# A minibinder against a bacterial SDR family oxidoreductase

The target is a bacterial oxidoreductase of the SDR family, possibly a single domain of it.

Target sequence: MAARRTGSVTSSVRNVAVAALTKNLADERGPRGVNVTVVHPGATSSDTGTKALAANAESRGLTLEEVEREFSAAISIGRIVTPDEVAAVIAFLASPRSVALNGDPIIASGGALGPIYY

Starting binder, 92 residues: PHIITVFLPLPIFGDDPDLNKRLMAELQEEPKDAVLRALEEYFGKEVVLDEAASGPLPGGVRLFRFKMKEDPDDDDNYLYVDVYIFPNYIHN

A model of the two together, with the target as the first chain:
Amino acid sequence: MAARRTGSVTSSVRNVAVAALTKNLADERGPRGVNVTVVHPGATSSDTGTKALAANAESRGLTLEEVEREFSAAISIGRIVTPDEVAAVIAFLASPRSVALNGDPIIASGGALGPIYY
Amino acid sequence: PHIITVFLPLPIFGDDPDLNKRLMAELQEEPKDAVLRALEEYFGKEVVLDEAASGPLPGGVRLFRFKMKEDPDDDDNYLYVDVYIFPNYIHN
Repeated sequence: MAARRTGSVTSSVRNVAVAALTKNLADERGPRGVNVTVVHPGATSSDTGTKALAANAESRGLTLEEVEREFSAAISIGRIVTPDEVAAVIAFLASPRSVALNGDPIIASGGALGPIYY
Repeated sequence: PHIITVFLPLPIFGDDPDLNKRLMAELQEEPKDAVLRALEEYFGKEVVLDEAASGPLPGGVRLFRFKMKEDPDDDDNYLYVDVYIFPNYIHN
């Protein structure tokens, strides 16, 4: 993740802009009882997620197993989360029990490694 | 309404741009059924996808609007959950 500093500049700028808009929407709409949150899932263990890993493996001359191990090793829980596990977070965020999480991003990746914040 | 914005991760695809585009579109559709199930399980009630309000948006974004009755005896009192799925490799 941190080694991806050469990723698309356009995508990075768009994601920052949408996060700022999400926070502005949460601030604007919060007084009217609207809750707005941002979720960043990691890779998921869906059929499509597996196809994406296989395409990556082919382009790098690696086996699917090698790429799956690489991704899993970069996740604190040691495995790729399922789509149902991410959806459970989304359902919680849709409930009144999550009001303390409004406008801020939620990383739902199983602890995928990234920049350490200080 | 509860608005949930989901940023799909930067996908590590292969070198085929047409395949990558198809896979991203599939990834944007996959949350629909999983979120519907999770909402029904969490709230313990029927949740319906509002198909007329759901669909593709400009910028490659997919919107899924779910609705559930807050009061089973009040047909006009729905709670809405809007899930916006942003792609990560395509956009202008």

Every structure and binding outcome here is predicted by computation, not measured.

The binder's first strand pairs with a target strand through backbone hydrogen bonds to Asn35, Thr37 and Val39. The binder's helix runs from target Thr48, Lys51 and Ala52 along the target helix bearing Ala87, Ile90 and Ala91. Each variant is compared with the parent sequence, meaning the best design so far, and all changes are in the binder.

## The helix and the paired strand

Binder Leu23, in the helix, rests against target Thr48, Lys51 and Ala52. True or false: L23V would boost the modelled affinity.

Prediction: False; affinity goes down. Valine only grazes Thr48 and Ala52 and no longer reaches Lys51. It is probably too short to fill this spot, and its branching near the backbone also suits a helix less well.

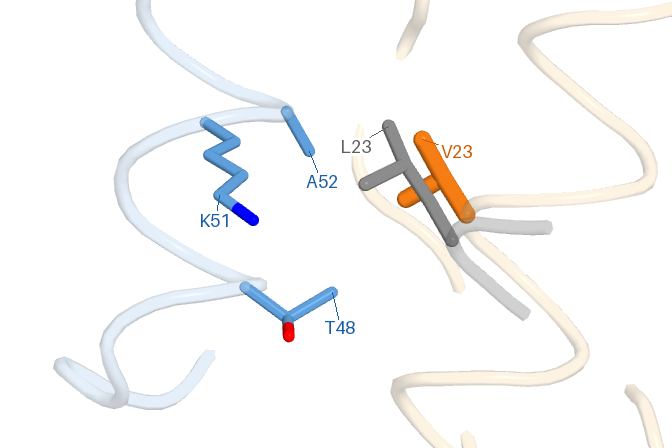
L23V beside target Thr48, Lys51 and Ala52, with the old side chain gray, the new one orange and target residues blue. The close-ups each come from a single predicted structure, whose polar contacts are dashed; the text counts only contacts that most of the models share.

Binder Ile3, in the strand, touches target Val34 and Val36 and pairs with Asn35 and Thr37. In the helix, Leu19 brushes target Ala55 and Leu39 sits on Ala91. Does I3L+L19V+L39Y make the binder stickier in the model?

Prediction: No, far less sticky. No reliable bound arrangement emerges. Tyrosine may be too bulky against Ala91, and leucine favors strands less than isoleucine does, but neither idea is tested separately.

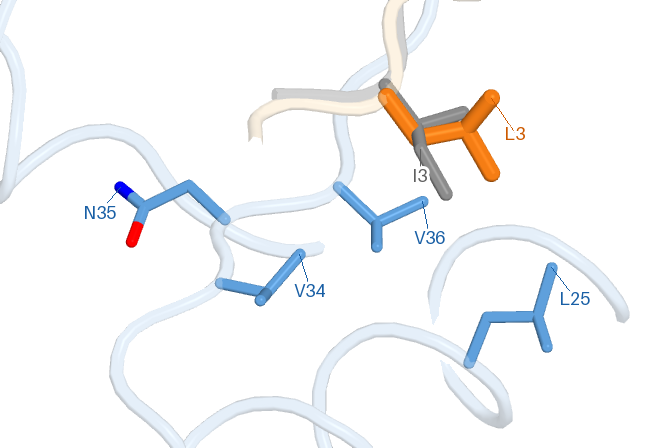
I3L with target Leu25, Val34, Asn35 and Val36.

Should L39K, which alters only the binder leucine lying on target Ala91, be considered a predicted gain-of-binding variant?

Prediction: No, it loses a great deal of binding. The binder again has no dependable placement. Burying a charge against a nonpolar surface is costly, so this position probably needs a hydrophobic side chain of about leucine's size.

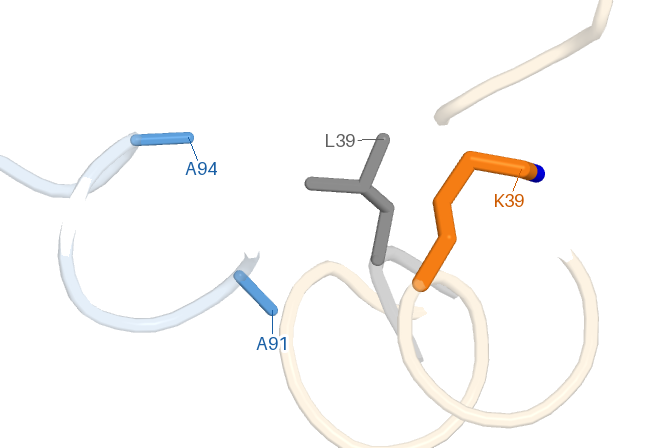
L39K, laid onto the parent's pose, with target Ala91 and Ala94.

Binder His2 touches target Asn35 and Ala94 and hydrogen-bonds to the Ala94 backbone. Leu23 meets target Thr48, Lys51 and Ala52, while Phe43 covers Ala94 and Ser95. True or false: H2L+L23R+F43S would raise the computed affinity.

Prediction: False; affinity falls sharply. The model cannot place the binder with confidence. Arginine would bring positive charge near target Lys51, and serine would remove an aromatic cover from Ala94. Any of the changes could contribute.

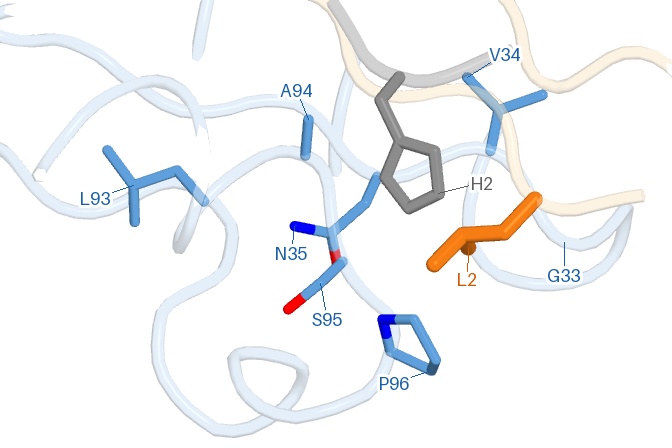
H2L, laid onto the parent's pose, near target Asn35, Leu93, Ala94 and Ser95.

## The middle of the helix

Binder Pro31 has no lasting contact with the target. Does P31F make the modelled binder stickier?

Prediction: Yes, stickier. The new ring lies against target Val86 and Ile90. Elsewhere, binder Ala34 picks up target Asp84 and Phe13 picks up Asn56, while Ile12 loses its contacts and His2 leaves Asn35. Phenylalanine probably fills an unused hydrophobic space, and removing proline may also steady the helix. P31F joins the parent sequence.

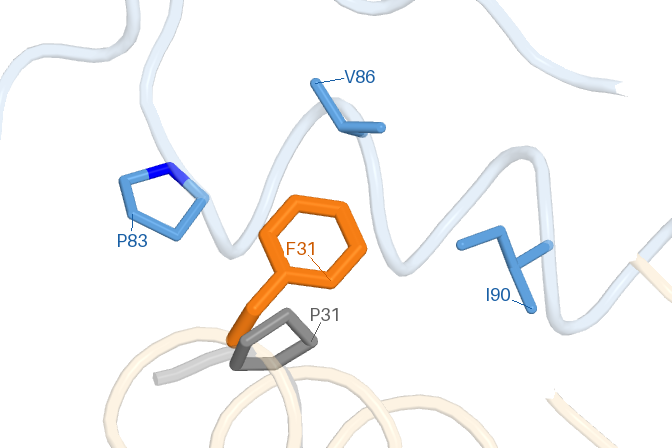
P31F with target Pro83, Val86 and Ile90.

Binder Glu30 leans on target Thr48 and hydrogen-bonds to it and to Ser46. Should E30K count as a gain-of-binding variant in the model?

Prediction: No, binding is about neutral. Lysine trades those interactions for a salt bridge with target Asp47, and the binder shifts, rearranging its strand contacts. The gains and losses may roughly cancel. The parent sequence keeps Glu30.

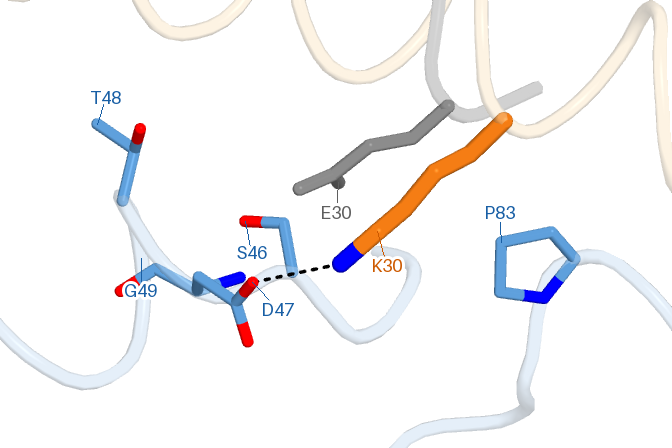
E30K with target Ser46, Asp47 and Thr48.

## The first strand and its neighboring loops

Binder His2 still touches target Ala94 and bonds to its backbone. Ile12, in a loop, and Pro17, in the helix, have no persistent contacts. True or false: H2N+I12G+P17E would boost the predicted affinity.

Prediction: True, affinity goes up. None of the new residues steadily touches the target, but the binder moves and its strand pairing slides. Binder Thr5 takes over the backbone bond to target Asn35 and the contact with Val36 from Ile3, and Val6 meets Val39. The benefit may come from this reseating, though no single change can be credited. All three enter the parent sequence.

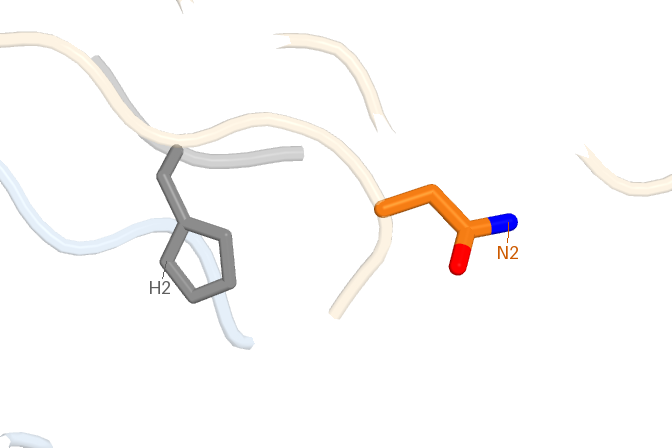
H2N, with the old binder laid onto the new pose and no target residue near enough to draw.

In this pose, binder Pro9 touches target Arg14, Val38 and His40, and Pro11 touches Gly42. Phe31 nestles among target Pro41, Thr44, Pro83 and Val86. Does P9T+P11V+F31A make the binder stickier in the model?

Prediction: No, much less sticky. Thr9 hydrogen-bonds to target His40 and the Val39 backbone, but Val11 and Ala31 make no stable contact. Losing the ring at 31 is a plausible cause, given the earlier result for P31F, although replacing the prolines may also matter.

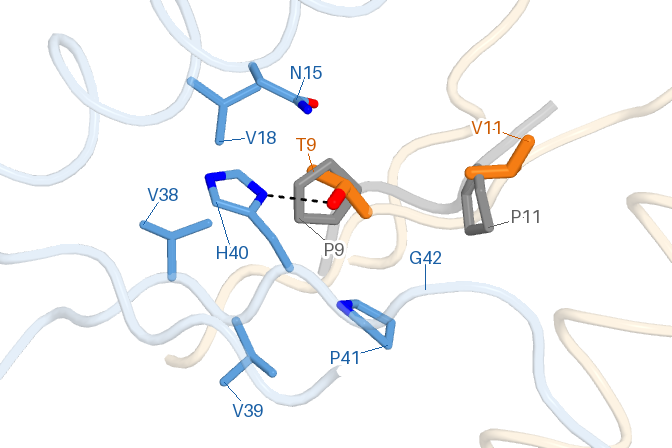
P9T and P11V near target Val38, Val39, His40, Pro41 and Gly42.

Binder Phe13 reaches from the loop to target Ala52. Should F13Q be considered a predicted gain-of-binding variant?

Prediction: No, binding is essentially neutral. Glutamine lets go of Ala52, and the binder shifts, with Asn2 engaging target Asn35 and Leu93 while Thr5 and Val6 give up contacts. The ring's contact seems dispensable, or is compensated by the move. The parent sequence stands.

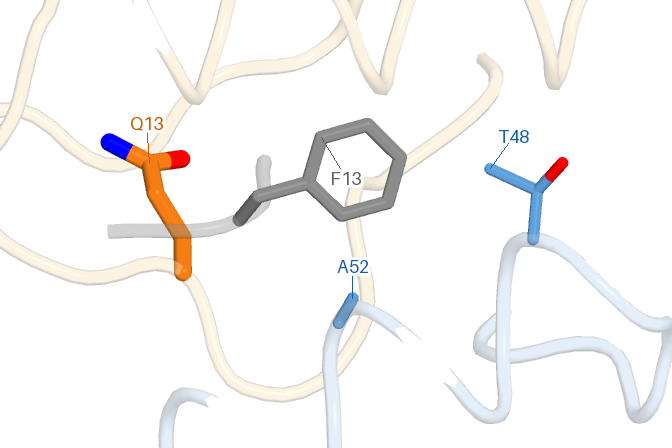
F13Q with target Thr48 and Ala52.

Binder Pro9 meets target Arg14, Val38 and His40, and Val35 in the helix meets Ala87 and Ile90. The backbone of binder Pro87, in a distant loop, bonds to target Arg14. True or false: P9V+V35A+P87Q would increase the modelled affinity.

Prediction: False; affinity goes down. Gln87 keeps the backbone bond. Val9 pairs with target Val39 and touches His40 but leaves Arg14 and Val38, while Ala35 hardly reaches Ala87. Thinner hydrophobic packing may explain the loss, but the changes cannot be separated.

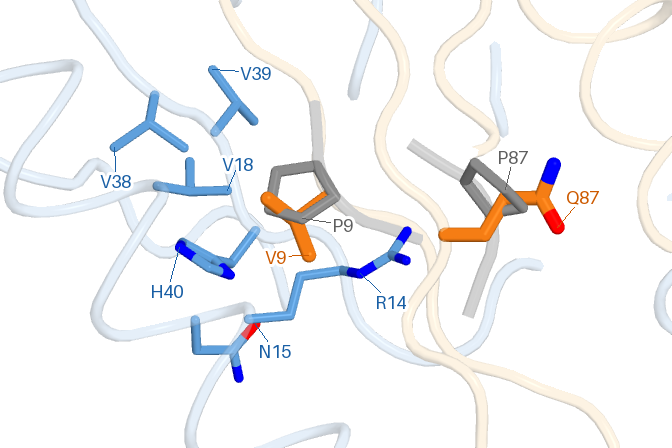
P9V and P87Q near target Arg14, Val38, Val39 and His40.

## The helix face

Binder Leu23 lies on target Thr48, Lys51 and Ala52, Phe31 on Pro41, Thr44, Pro83 and Val86, and Ala38 on Ala87. Does L23W+F31Y+A38Y make the modelled binder stickier?

Prediction: No, less sticky. Trp23 extends to target Ala55, and Tyr38 to Asp84 and Ala88. Tyr31 hydrogen-bonds to Thr44 but leaves Pro41. The binder shifts, and its Thr5 and Val6 lose strand contacts. The combined bulk may push it out of its better seat despite the wider reach.

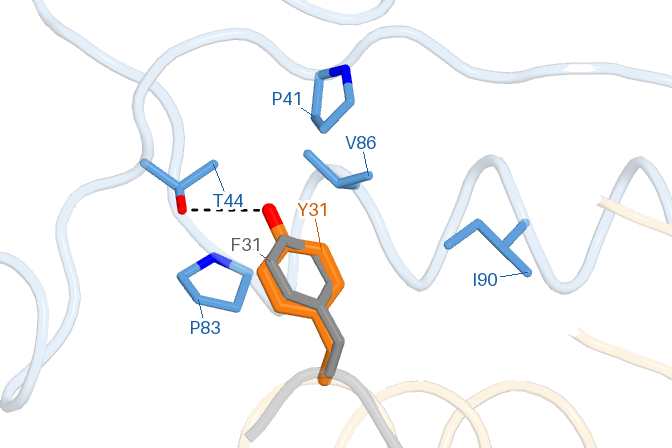
F31Y with target Pro41, Thr44, Pro83, Val86 and Ile90.

Binder Arg37 forms a salt bridge with target Asp84. Should R37N count as a gain-of-binding variant in the model?

Prediction: No, binding is about neutral. The bridge disappears, along with a few other contacts, including that of binder Ala34 with Asp84. Salt bridges open to water often contribute little, which may be the case here. The parent sequence keeps Arg37.

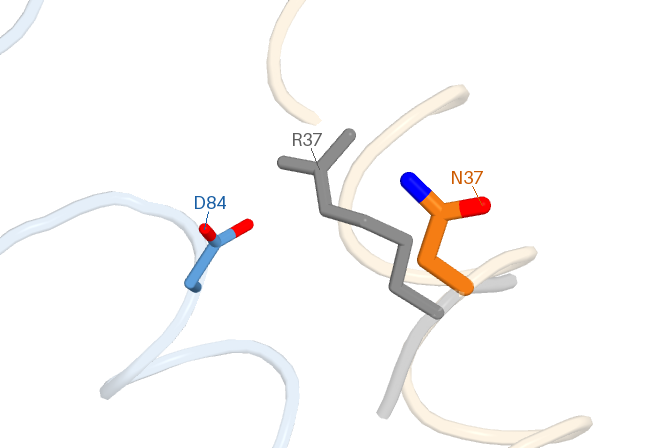
R37N with target Asp84.

## The loop, the helix edge and the strand

Binder Pro11 sits against Gly42 in a target loop. True or false: P11Y would boost the computed affinity.

Prediction: False; affinity drops. Tyrosine still touches Gly42, and binder Phe86 gains a contact with target Arg14, so the contacts do not explain the loss. Proline's rigidity may help shape the binder's loop.

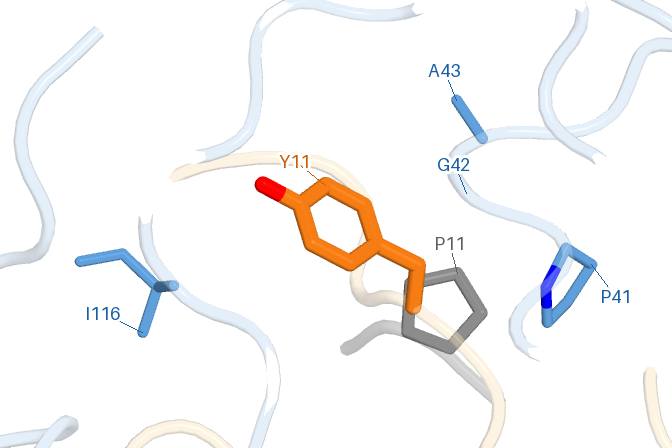
P11Y with target Pro41, Gly42, Ala43 and Ile116.

Does R37K, at the binder arginine that bridges to target Asp84, make the modelled binder stickier?

Prediction: No, about equally sticky. Lysine keeps the salt bridge, although binder Ala34 loses touch with Asp84. Since asparagine also performs about as well, position 37 appears tolerant. The parent sequence is unchanged.

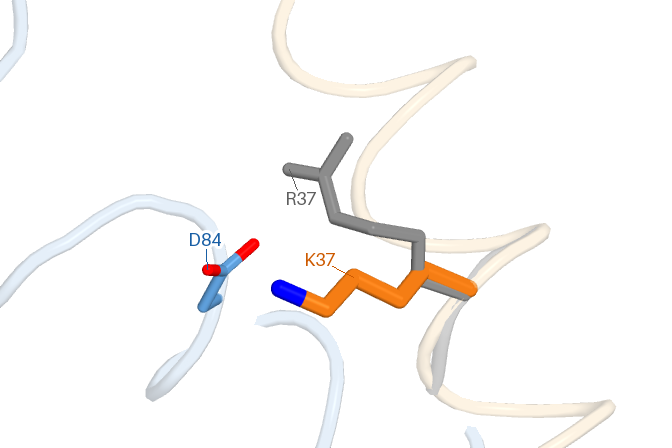
R37K with target Asp84.

Binder Phe7 lies among target Val18, Leu21, Thr22, Leu25, Val36 and Val38, while its backbone pairs with Thr37 and Val39. Should F7N be considered a predicted gain-of-binding variant?

Prediction: No, it loses binding. The binder shifts, and asparagine hydrogen-bonds to target Asn15 and His40 while keeping the Val39 pairing. These polar bonds apparently cannot replace a ring buried between the target's helix and strand.

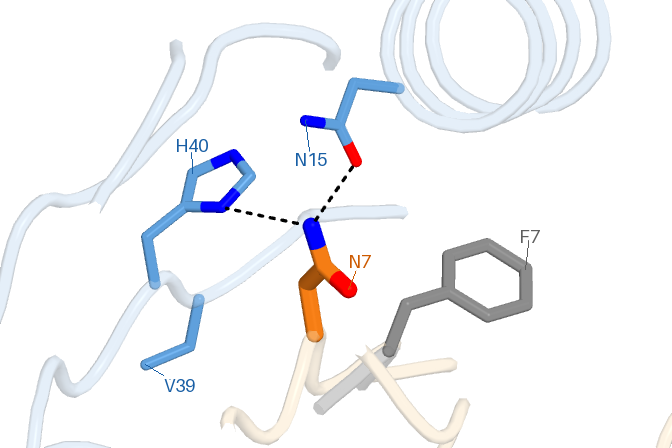
F7N with target Asn15, Val39 and His40, the old binder laid onto the new pose.

Binder Gly14, in the loop, makes no regular contact with the target. True or false: G14S would raise the modelled affinity.

Prediction: False; affinity stays about level. Serine does not engage the target either, and the loop seems to accommodate it. The change is not kept.

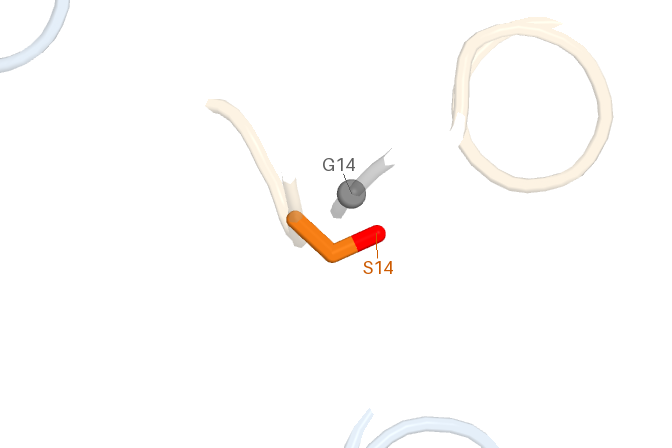
G14S, with no target residue near enough to draw.

## What the target wants

The best design carries H2N+I12G+P17E+P31F. It is predicted to bind far better than the starting design, and its interface is modelled with confidence.

Final sequence: PNIITVFLPLPGFGDDEDLNKRLMAELQEEFKDAVLRALEEYFGKEVVLDEAASGPLPGGVRLFRFKMKEDPDDDDNYLYVDVYIFPNYIHN

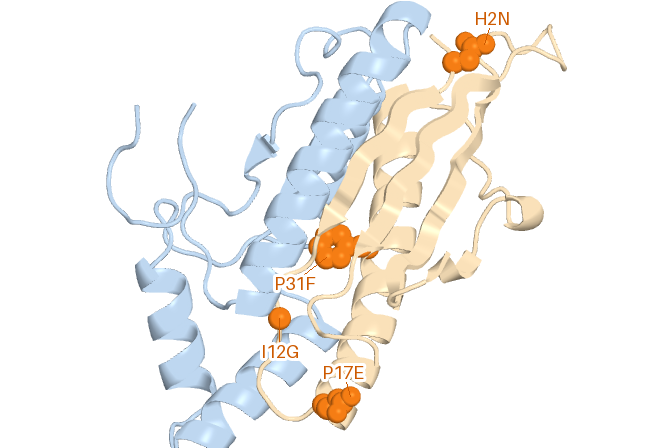
The final complex, with the target pale blue, the binder pale orange and side chains that differ from the start as orange spheres.

The predictions favor a binder strand paired with target Asn35, Thr37 and Val39, supported by well-fitted hydrophobic side chains. Binder position 7 suits an aromatic ring near target Val18, Leu21 and Leu25, and position 31 suits phenylalanine against Pro41, Pro83 and Val86. Leucine is favored at 23, facing target Thr48 and Ala52, and at 39, facing Ala91. Proline is preferred at 11. The evidence for keeping Pro9, Val35, Ala38 and Phe43 is weaker, since they were changed only in combinations.

Binder positions 13, 14, 30 and 37 tolerate the replacements tried, and making or breaking a salt bridge there has little predicted effect. The predictions argue against a charge at 39, a small polar residue at 7, a shorter side chain at 23, and enlarging several residues on the helix face at once.